# Nanobody design against ribosomal protein uL23

The target is large ribosomal subunit protein uL23 from Verrucomicrobiota.

Target sequence: MNEPFDHLQTVLLTEKATLLSEKENQYVFRVAPRANKLEIKRAVEVLFKKTVVNVNTANFAGKKKRERTASFGRRANWKKAIVTLKEGEKLDLV

Starting nanobody, numbered sequentially along the chain: QVQLVESGGGLVQPGGSLRLSCAASGFTSINGYMYWVRQAPGKGPEWLSHMRLRTGEVKYTDSVKGRFTISRDNAKNTLYLQMNSLKPDDTAVYYCVALVRGYYLRVYWGQGTQVTVSS

Backbone model:
Amino acid sequence: MNEPFDHLQTVLLTEKATLLSEKENQYVFRVAPRANKLEIKRAVEVLFKKTVVNVNTANFAGKKKRERTASFGRRANWKKAIVTLKEGEKLDLV
Amino acid sequence: QVQLVESGGGLVQPGGSLRLSCAASGFTSINGYMYWVRQAPGKGPEWLSHMRLRTGEVKYTDSVKGRFTISRDNAKNTLYLQMNSLKPDDTAVYYCVALVRGYYLRVYWGQGTQVTVSS
Repeated sequence: MNEPFDHLQTVLLTEKATLLSEKENQYVFRVAPRANKLEIKRAVEVLFKKTVVNVNTANFAGKKKRERTASFGRRANWKKAIVTLKEGEKLDLV
Repeated sequence: QVQLVESGGGLVQPGGSLRLSCAASGFTSINGYMYWVRQAPGKGPEWLSHMRLRTGEVKYTDSVKGRFTISRDNAKNTLYLQMNSLKPDDTAVYYCVALVRGYYLRVYWGQGTQVTVSS
């Protein structure tokens, strides 16, 4: 049973994502690795009350954490979602 | 580190009431919004209500307007949803969501609390 909101565990708008939003009406989200495009689309539409026309995703491996001793831990994998809104719509980020 | 913990869900008969709580920790910004959202079995997620943290301004979706009331206790950093006149169609997992503006815009989700309205 899939639960749509556990897919948007943390959503960040980075400095690079801000530049994309200004030029291409695209917003970058960090999502759970198991999230699919439809779930991401619905979550963004519900939370921000906007129209999503496209979602692209890419998986990323967690970065290797180099520390003082035998620590070898890896951060969890994550998925990047690039969400495109309908022309003329923008996220209300203020 | 921000955490949102919902509570107050349960089983209730039609016409009954419940108050959901969302305890927030690690969160002190006044720039942002807090939301209540639900998801019923087999359906997409539904926005119910939100509060703008700076002003206290609230809004509701039409299906809950007049029955549900969002409020916040700033001293306890807790968001509430008072749910009255509950119907079987209100059966869902209820989530608390915080949208916090800082150097980055961040979205935080609670784990959800189950509400079941059944006779």

All structures and effects on binding described here are computed, and none has been tested experimentally.

## Leucine 105 to arginine, valine 107 to tyrosine

This mutant ranks lower than the starting nanobody, which remains the working design. Both mutations put larger, more polar side chains into CDR3. Neither sequence docks convincingly, so contacts cannot explain the drop.

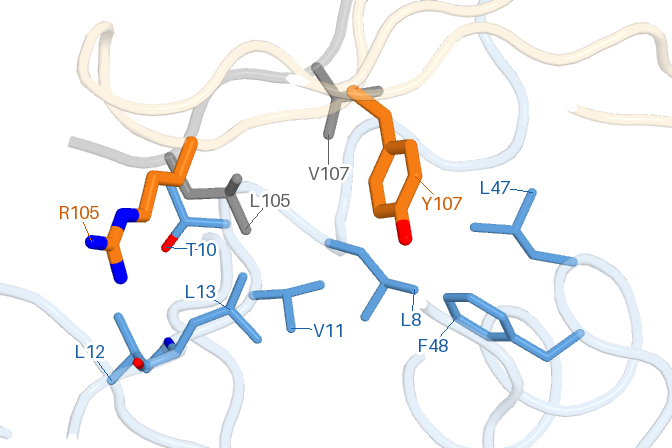
Leucine 105 to arginine and valine 107 to tyrosine near target Val11 and Leu47, with the old binder laid onto the new pose (old side chains gray, new orange, target blue). Dashes in these pictures mark polar contacts in a single prediction; the discussion ignores those that don't recur across predictions.

## Tyrosine 35 to phenylalanine, arginine 52 to threonine, arginine 101 to lysine

Predicted affinity falls with these mutations, one in each CDR. They remove a hydroxyl and replace both guanidinium groups, but the binding mode is still too uncertain to say which matters.

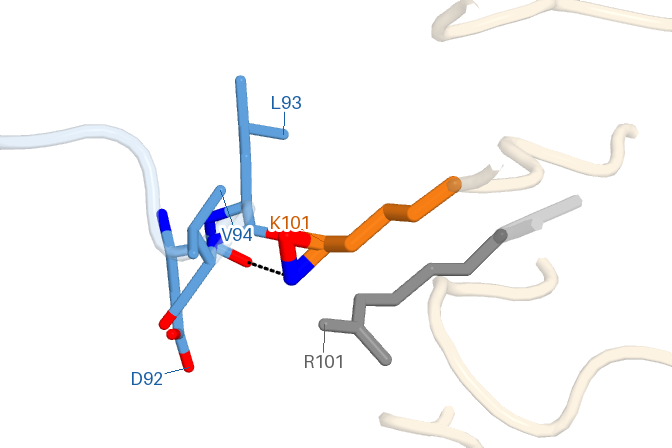
Arginine 101 to lysine, with target Asp92, Leu93 and Val94.

## Tyrosine 33 to tryptophan, tyrosine 104 to aspartate

The pair is superior by the score and becomes the working design. A credible pose now appears. In CDR1, Trp33 lies against the target's tail, Asp92 to Val94. In CDR3, Asp104 rests on target Thr10 and Leu12 and hydrogen bonds to the backbone of Leu13. A broad ring suits the largely nonpolar tail, and a carboxylate can accept a backbone hydrogen bond, so either mutation could contribute.

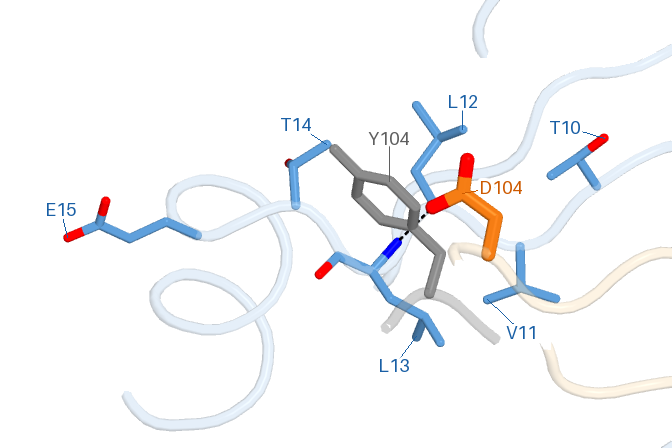
Tyrosine 104 to aspartate, with target Thr10 through Glu15.

## Tyrosine 35 to proline

Proline at this CDR1 position is predicted to be harmless but no improvement, so tyrosine stays. Tyr35 sits against Leu47 on a target helix and hydrogen bonds to its backbone, whereas Pro35 only grazes it. Elsewhere, binder Arg52 gains packing on target Asp92, and Trp33 loses target Val94. The tyrosine's contacts appear dispensable.

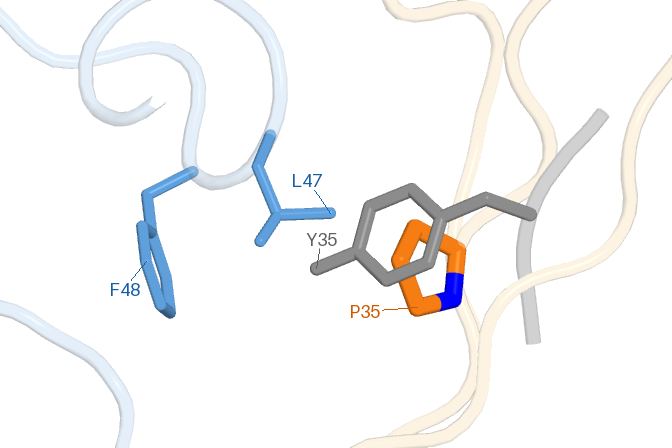
Tyrosine 35 to proline, with target Leu47 and Phe48.

## Leucine 105 to proline

By the model, this mutant is far less likely to bind. Leu105 in CDR3 touches Val11 on a target strand, and their backbones share a hydrogen bond. With proline, no reliable pose remains. Proline lacks an amide hydrogen and restricts the backbone, which probably disrupts this strand-like pairing.

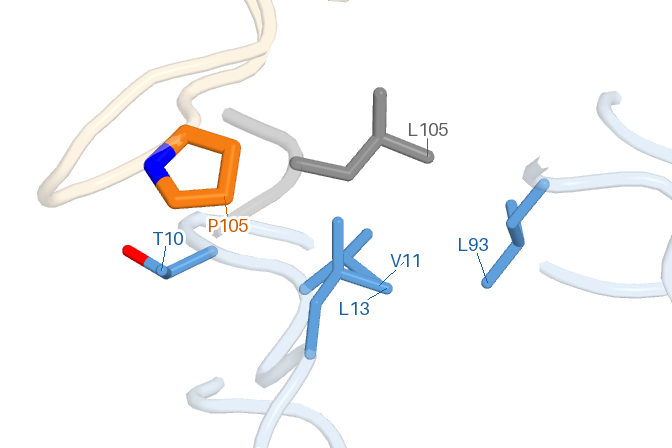
Leucine 105 to proline, with target Thr10, Val11, Leu13 and Leu93.

## Tyrosine 103 to phenylalanine

Predicted affinity is essentially unchanged, and the working design keeps Tyr103. Either ring at this CDR3 position merely brushes target Leu13, so the hydroxyl seems to do little for the interface.

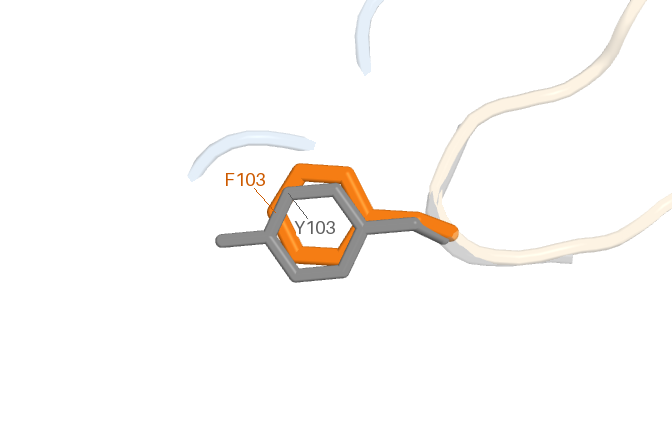
Tyrosine 103 to phenylalanine, with no target residue close enough to be drawn.

## Arginine 52 to proline, leucine 99 to asparagine

This mutant ranks far lower. In the working design, Arg52 of CDR2 forms a salt bridge with target Asp92 and a hydrogen bond to the Val94 backbone, while Leu99 of CDR3 leans on target Phe48. The mutant has no dependable pose. Losing the charge pair or placing a polar amide against an aromatic ring could each be responsible.

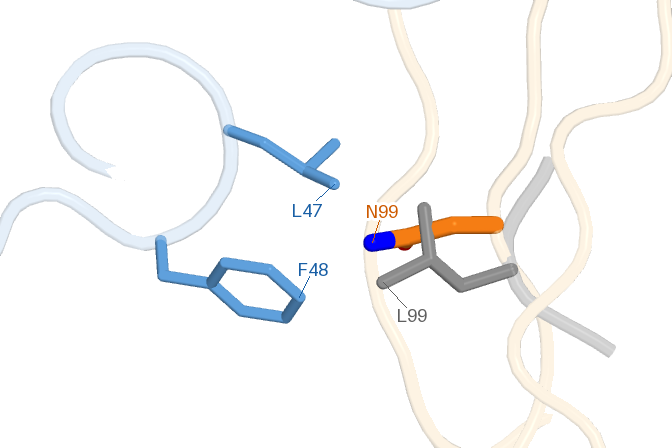
Leucine 99 to asparagine, with target Leu47 and Phe48.

## Valine 107 to proline

The mutation is predicted to be very harmful. Val107 in CDR3 lies against target Gln9 and is hydrogen bonded to it backbone to backbone, and with proline the model cannot place the binder reliably. As at position 105, the likely cause is broken pairing with the target strand.

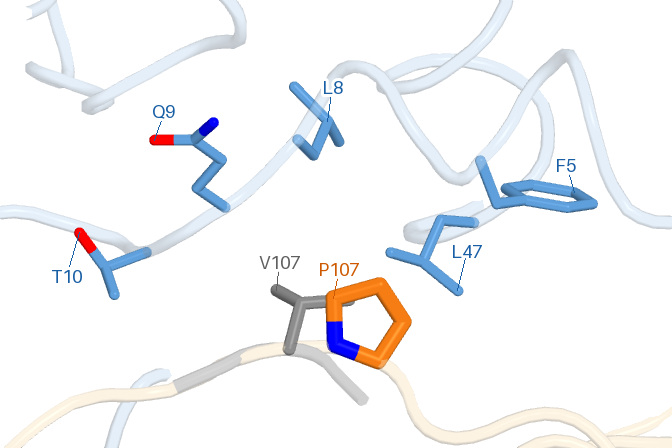
Valine 107 to proline, with target Phe5, Leu8, Gln9, Thr10 and Leu47.

## Valine 107 to isoleucine

Predicted affinity rises, and Ile107 joins the working design. It preserves the packing and backbone hydrogen bond with target Gln9 and also reaches target Leu8 and Leu47. Like valine, isoleucine is beta-branched and suits an extended backbone. Its extra carbon plausibly fills hydrophobic space between the two leucines.

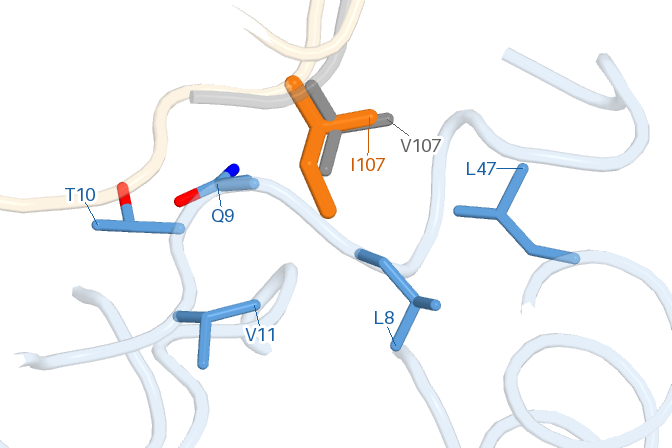
Valine 107 to isoleucine, with target Leu8 through Val11 and Leu47.

## Tyrosine 35 to phenylalanine, aspartate 104 to valine, leucine 105 to tyrosine

Together these are far inferior by the score. Before the change, Tyr35 contacts target Leu47, Asp104 bonds to the backbone of target Leu13, and Leu105 pairs with target Val11. Afterward, the pose is unresolved. Valine cannot replace the carboxylate's hydrogen bond and Tyr105 may be too bulky, but the effects cannot be separated.

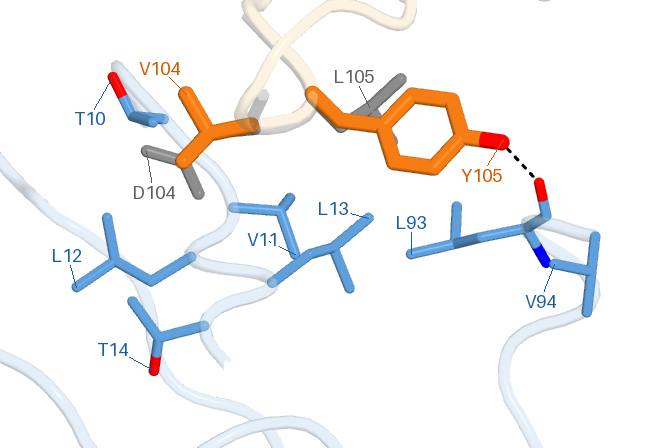
Leucine 105 to tyrosine and aspartate 104 to valine, with target Thr10 through Thr14, Leu93 and Val94.

## Leucine 105 to phenylalanine

This mutant is less likely to bind, by the model. Phe105 keeps leucine's packing and backbone bond with target Val11 and extends to target Leu13 and Leu93. However, binder Trp33 loses target Val94, Leu99 loses target Leu47, and Arg101 loses its hydrogen bond to the target's Leu93 backbone. The larger ring may gain its contacts by displacing other parts of the interface.

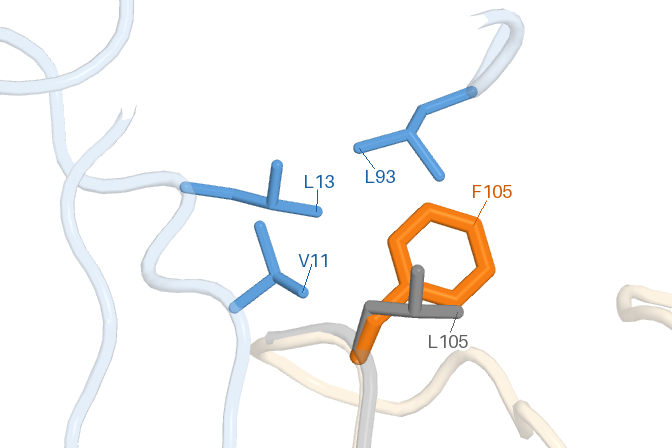
Leucine 105 to phenylalanine, with target Val11, Leu13 and Leu93.

## Tyrosine 35 to histidine

Histidine ranks higher and is carried forward. Both rings sit against target Leu47, so the contacts do not explain the gain. A compact polar ring may fit more comfortably than tyrosine while keeping the packing that proline mostly gives up.

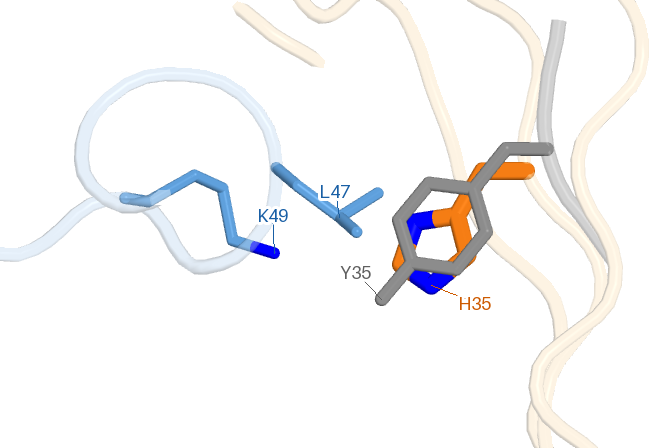
Tyrosine 35 to histidine, with target Leu47 and Lys49.

## Asparagine 31 to glutamine, tryptophan 33 to isoleucine, arginine 106 to glutamate

These mutations are jointly predicted to be helpful, and all three enter the working design. In CDR1, Gln31 just reaches target Val94, whereas Asn31 has no consistent contact. Ile33 keeps Val94 but gives up tryptophan's contacts with target Asp92 and Leu93. In CDR3, Glu106 lies on target Thr10 as arginine does and adds a hydrogen bond to it.

The tail also finds new partners. Binder Leu105 now touches target Leu93 and Val94, and Arg101 gains a hydrogen bond to the Val94 backbone as Arg52 loses one. The smaller residue 33 may let the tail settle against CDR3, although no single mutation can be credited.

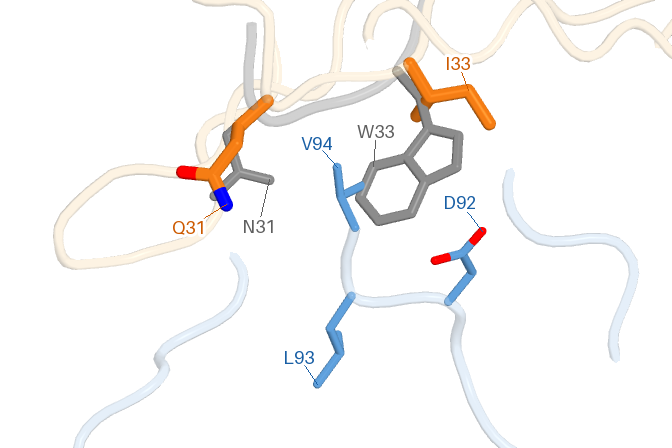
Tryptophan 33 to isoleucine and asparagine 31 to glutamine, with target Asp92, Leu93 and Val94.

## Leucine 99 to isoleucine, isoleucine 107 to serine

Predicted affinity falls sharply. In the working design, Leu99 covers target Leu47 and Phe48, and Ile107 contacts target Leu8, Gln9 and Leu47. The mutant yields no trustworthy pose. Serine removes most of a hydrophobic side chain and Ile99 moves a branch closer to the backbone, so both could disturb the packing around Leu47.

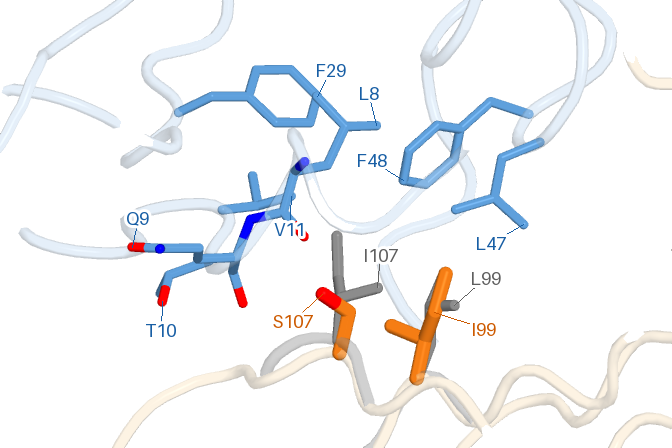
Isoleucine 107 to serine and leucine 99 to isoleucine, laid onto the earlier design's pose near target Leu8, Gln9, Leu47 and Phe48.

## Histidine 35 to tyrosine, aspartate 104 to tyrosine

Restoring both starting tyrosines is far inferior by the score. Tyr35 still meets target Leu47. Tyr104 spreads over target Thr10, Leu12, Leu13 and Thr14 but lacks aspartate's hydrogen bond. Binder Leu99 also loses target Leu47, and Arg101 loses its bonds to the target backbone at Leu93 and Val94. The reversal at 35 probably explains part of the drop, and bulk at 104 may add to it by shifting CDR3.

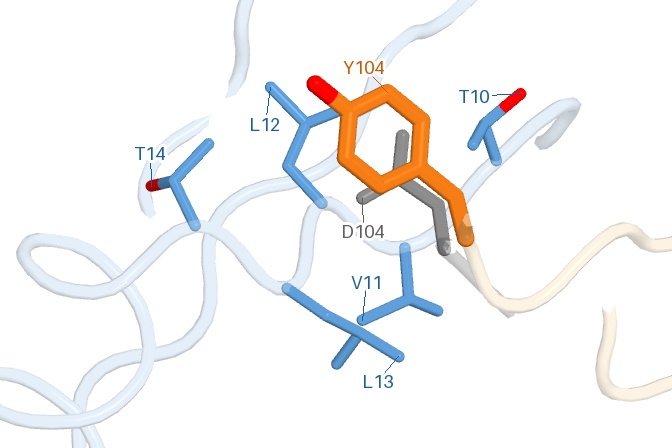
Aspartate 104 to tyrosine, with target Thr10 through Thr14.

## Isoleucine 33 to leucine, valine 97 to glutamine

This mutant ranks lower. Residue 33 still contacts target Val94, and residue 97, at the base of CDR3, still contacts target Leu47. Binder Leu105 gains target Leu13 and Ile107 gains target Thr10, but Leu99 again loses Leu47 and Arg101 loses its hydrogen bonds to the tail. A polar glutamine may suit the target leucine poorly, though the change at 33 could also matter.

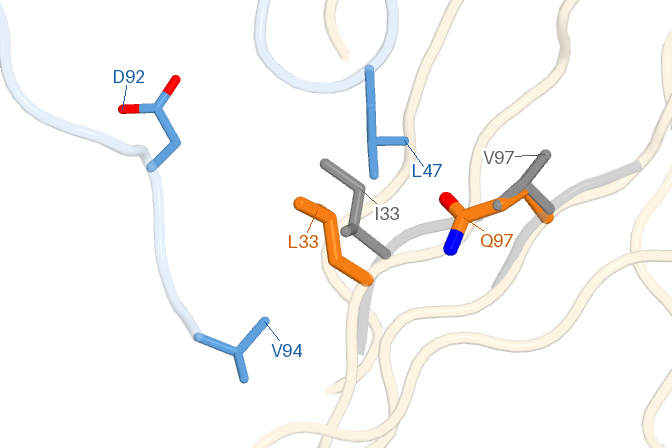
Isoleucine 33 to leucine and valine 97 to glutamine, with target Leu47, Asp92 and Val94.

## Aspartate 104 to glutamate

The mutant ranks about level with the working design, which keeps Asp104. Glutamate retains the charge and the packing on target Thr10 and Leu12 but misses the hydrogen bond to the Leu13 backbone. That bond therefore seems unnecessary when an acidic side chain remains.

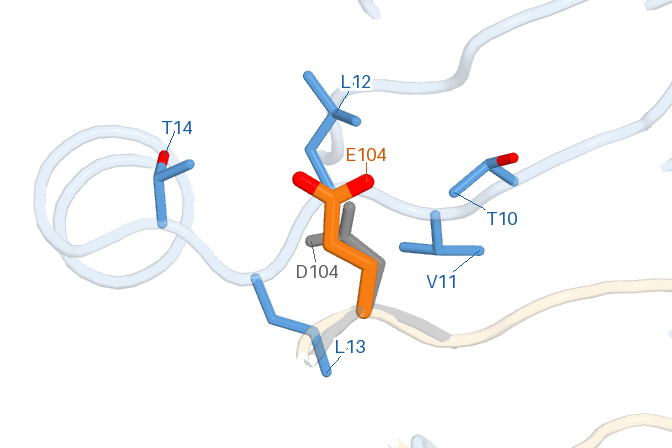
Aspartate 104 to glutamate, with target Thr10 through Thr14.

## The best design and what the target wants

The best design carries Gln31, Ile33, His35, Asp104, Glu106 and Ile107. It ranks far higher than the start, and its interface is predicted with confidence.

Final sequence: QVQLVESGGGLVQPGGSLRLSCAASGFTSIQGIMHWVRQAPGKGPEWLSHMRLRTGEVKYTDSVKGRFTISRDNAKNTLYLQMNSLKPDDTAVYYCVALVRGYDLEIYWGQGTQVTVSS

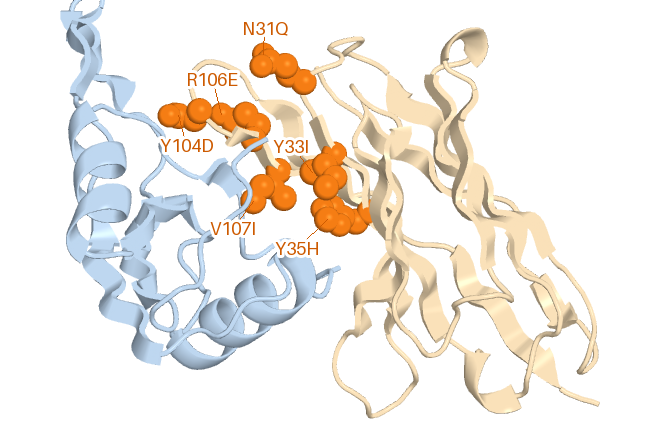
The final complex, with the target pale blue, the binder pale orange and side chains that differ from the start as orange spheres.

The predictions favor a CDR3 that pairs with the target strand, through the backbones of binder Leu105 and Ile107 at target Val11 and Gln9. Leucine is preferred to phenylalanine at 105, and isoleucine to valine at 107. Between and beside them, the best design uses acidic residues: aspartate at 104, where glutamate does about as well, and glutamate at 106, which is tested only alongside other mutations.

Target Leu47 and Phe48 appear to want closely fitted, mostly aliphatic partners, supplied by binder Val97, Leu99 and Ile107, with histidine favored at 35. At the target's tail, binder Ile33 covers Val94, Arg52 pairs with Asp92, and Arg101 bonds to the backbone. Framework residues Val37, Pro45, Trp47, Tyr95 and Trp109, all unvaried, complete the modeled interface around target Glu3 to Asp6, Val46 and Lys49.

The predictions argue against proline at 105 or 107 and an aromatic ring at 105. Less certainly, since the mutations come in combination, they disfavor tyrosine at 104, polar residues at 97, 99 or 107, and loss of Arg52. Extra local contact is a poor guide, because the lower-ranked mutants that gain it also lose Leu99's packing on target Leu47 and Arg101's hydrogen bonding to the tail.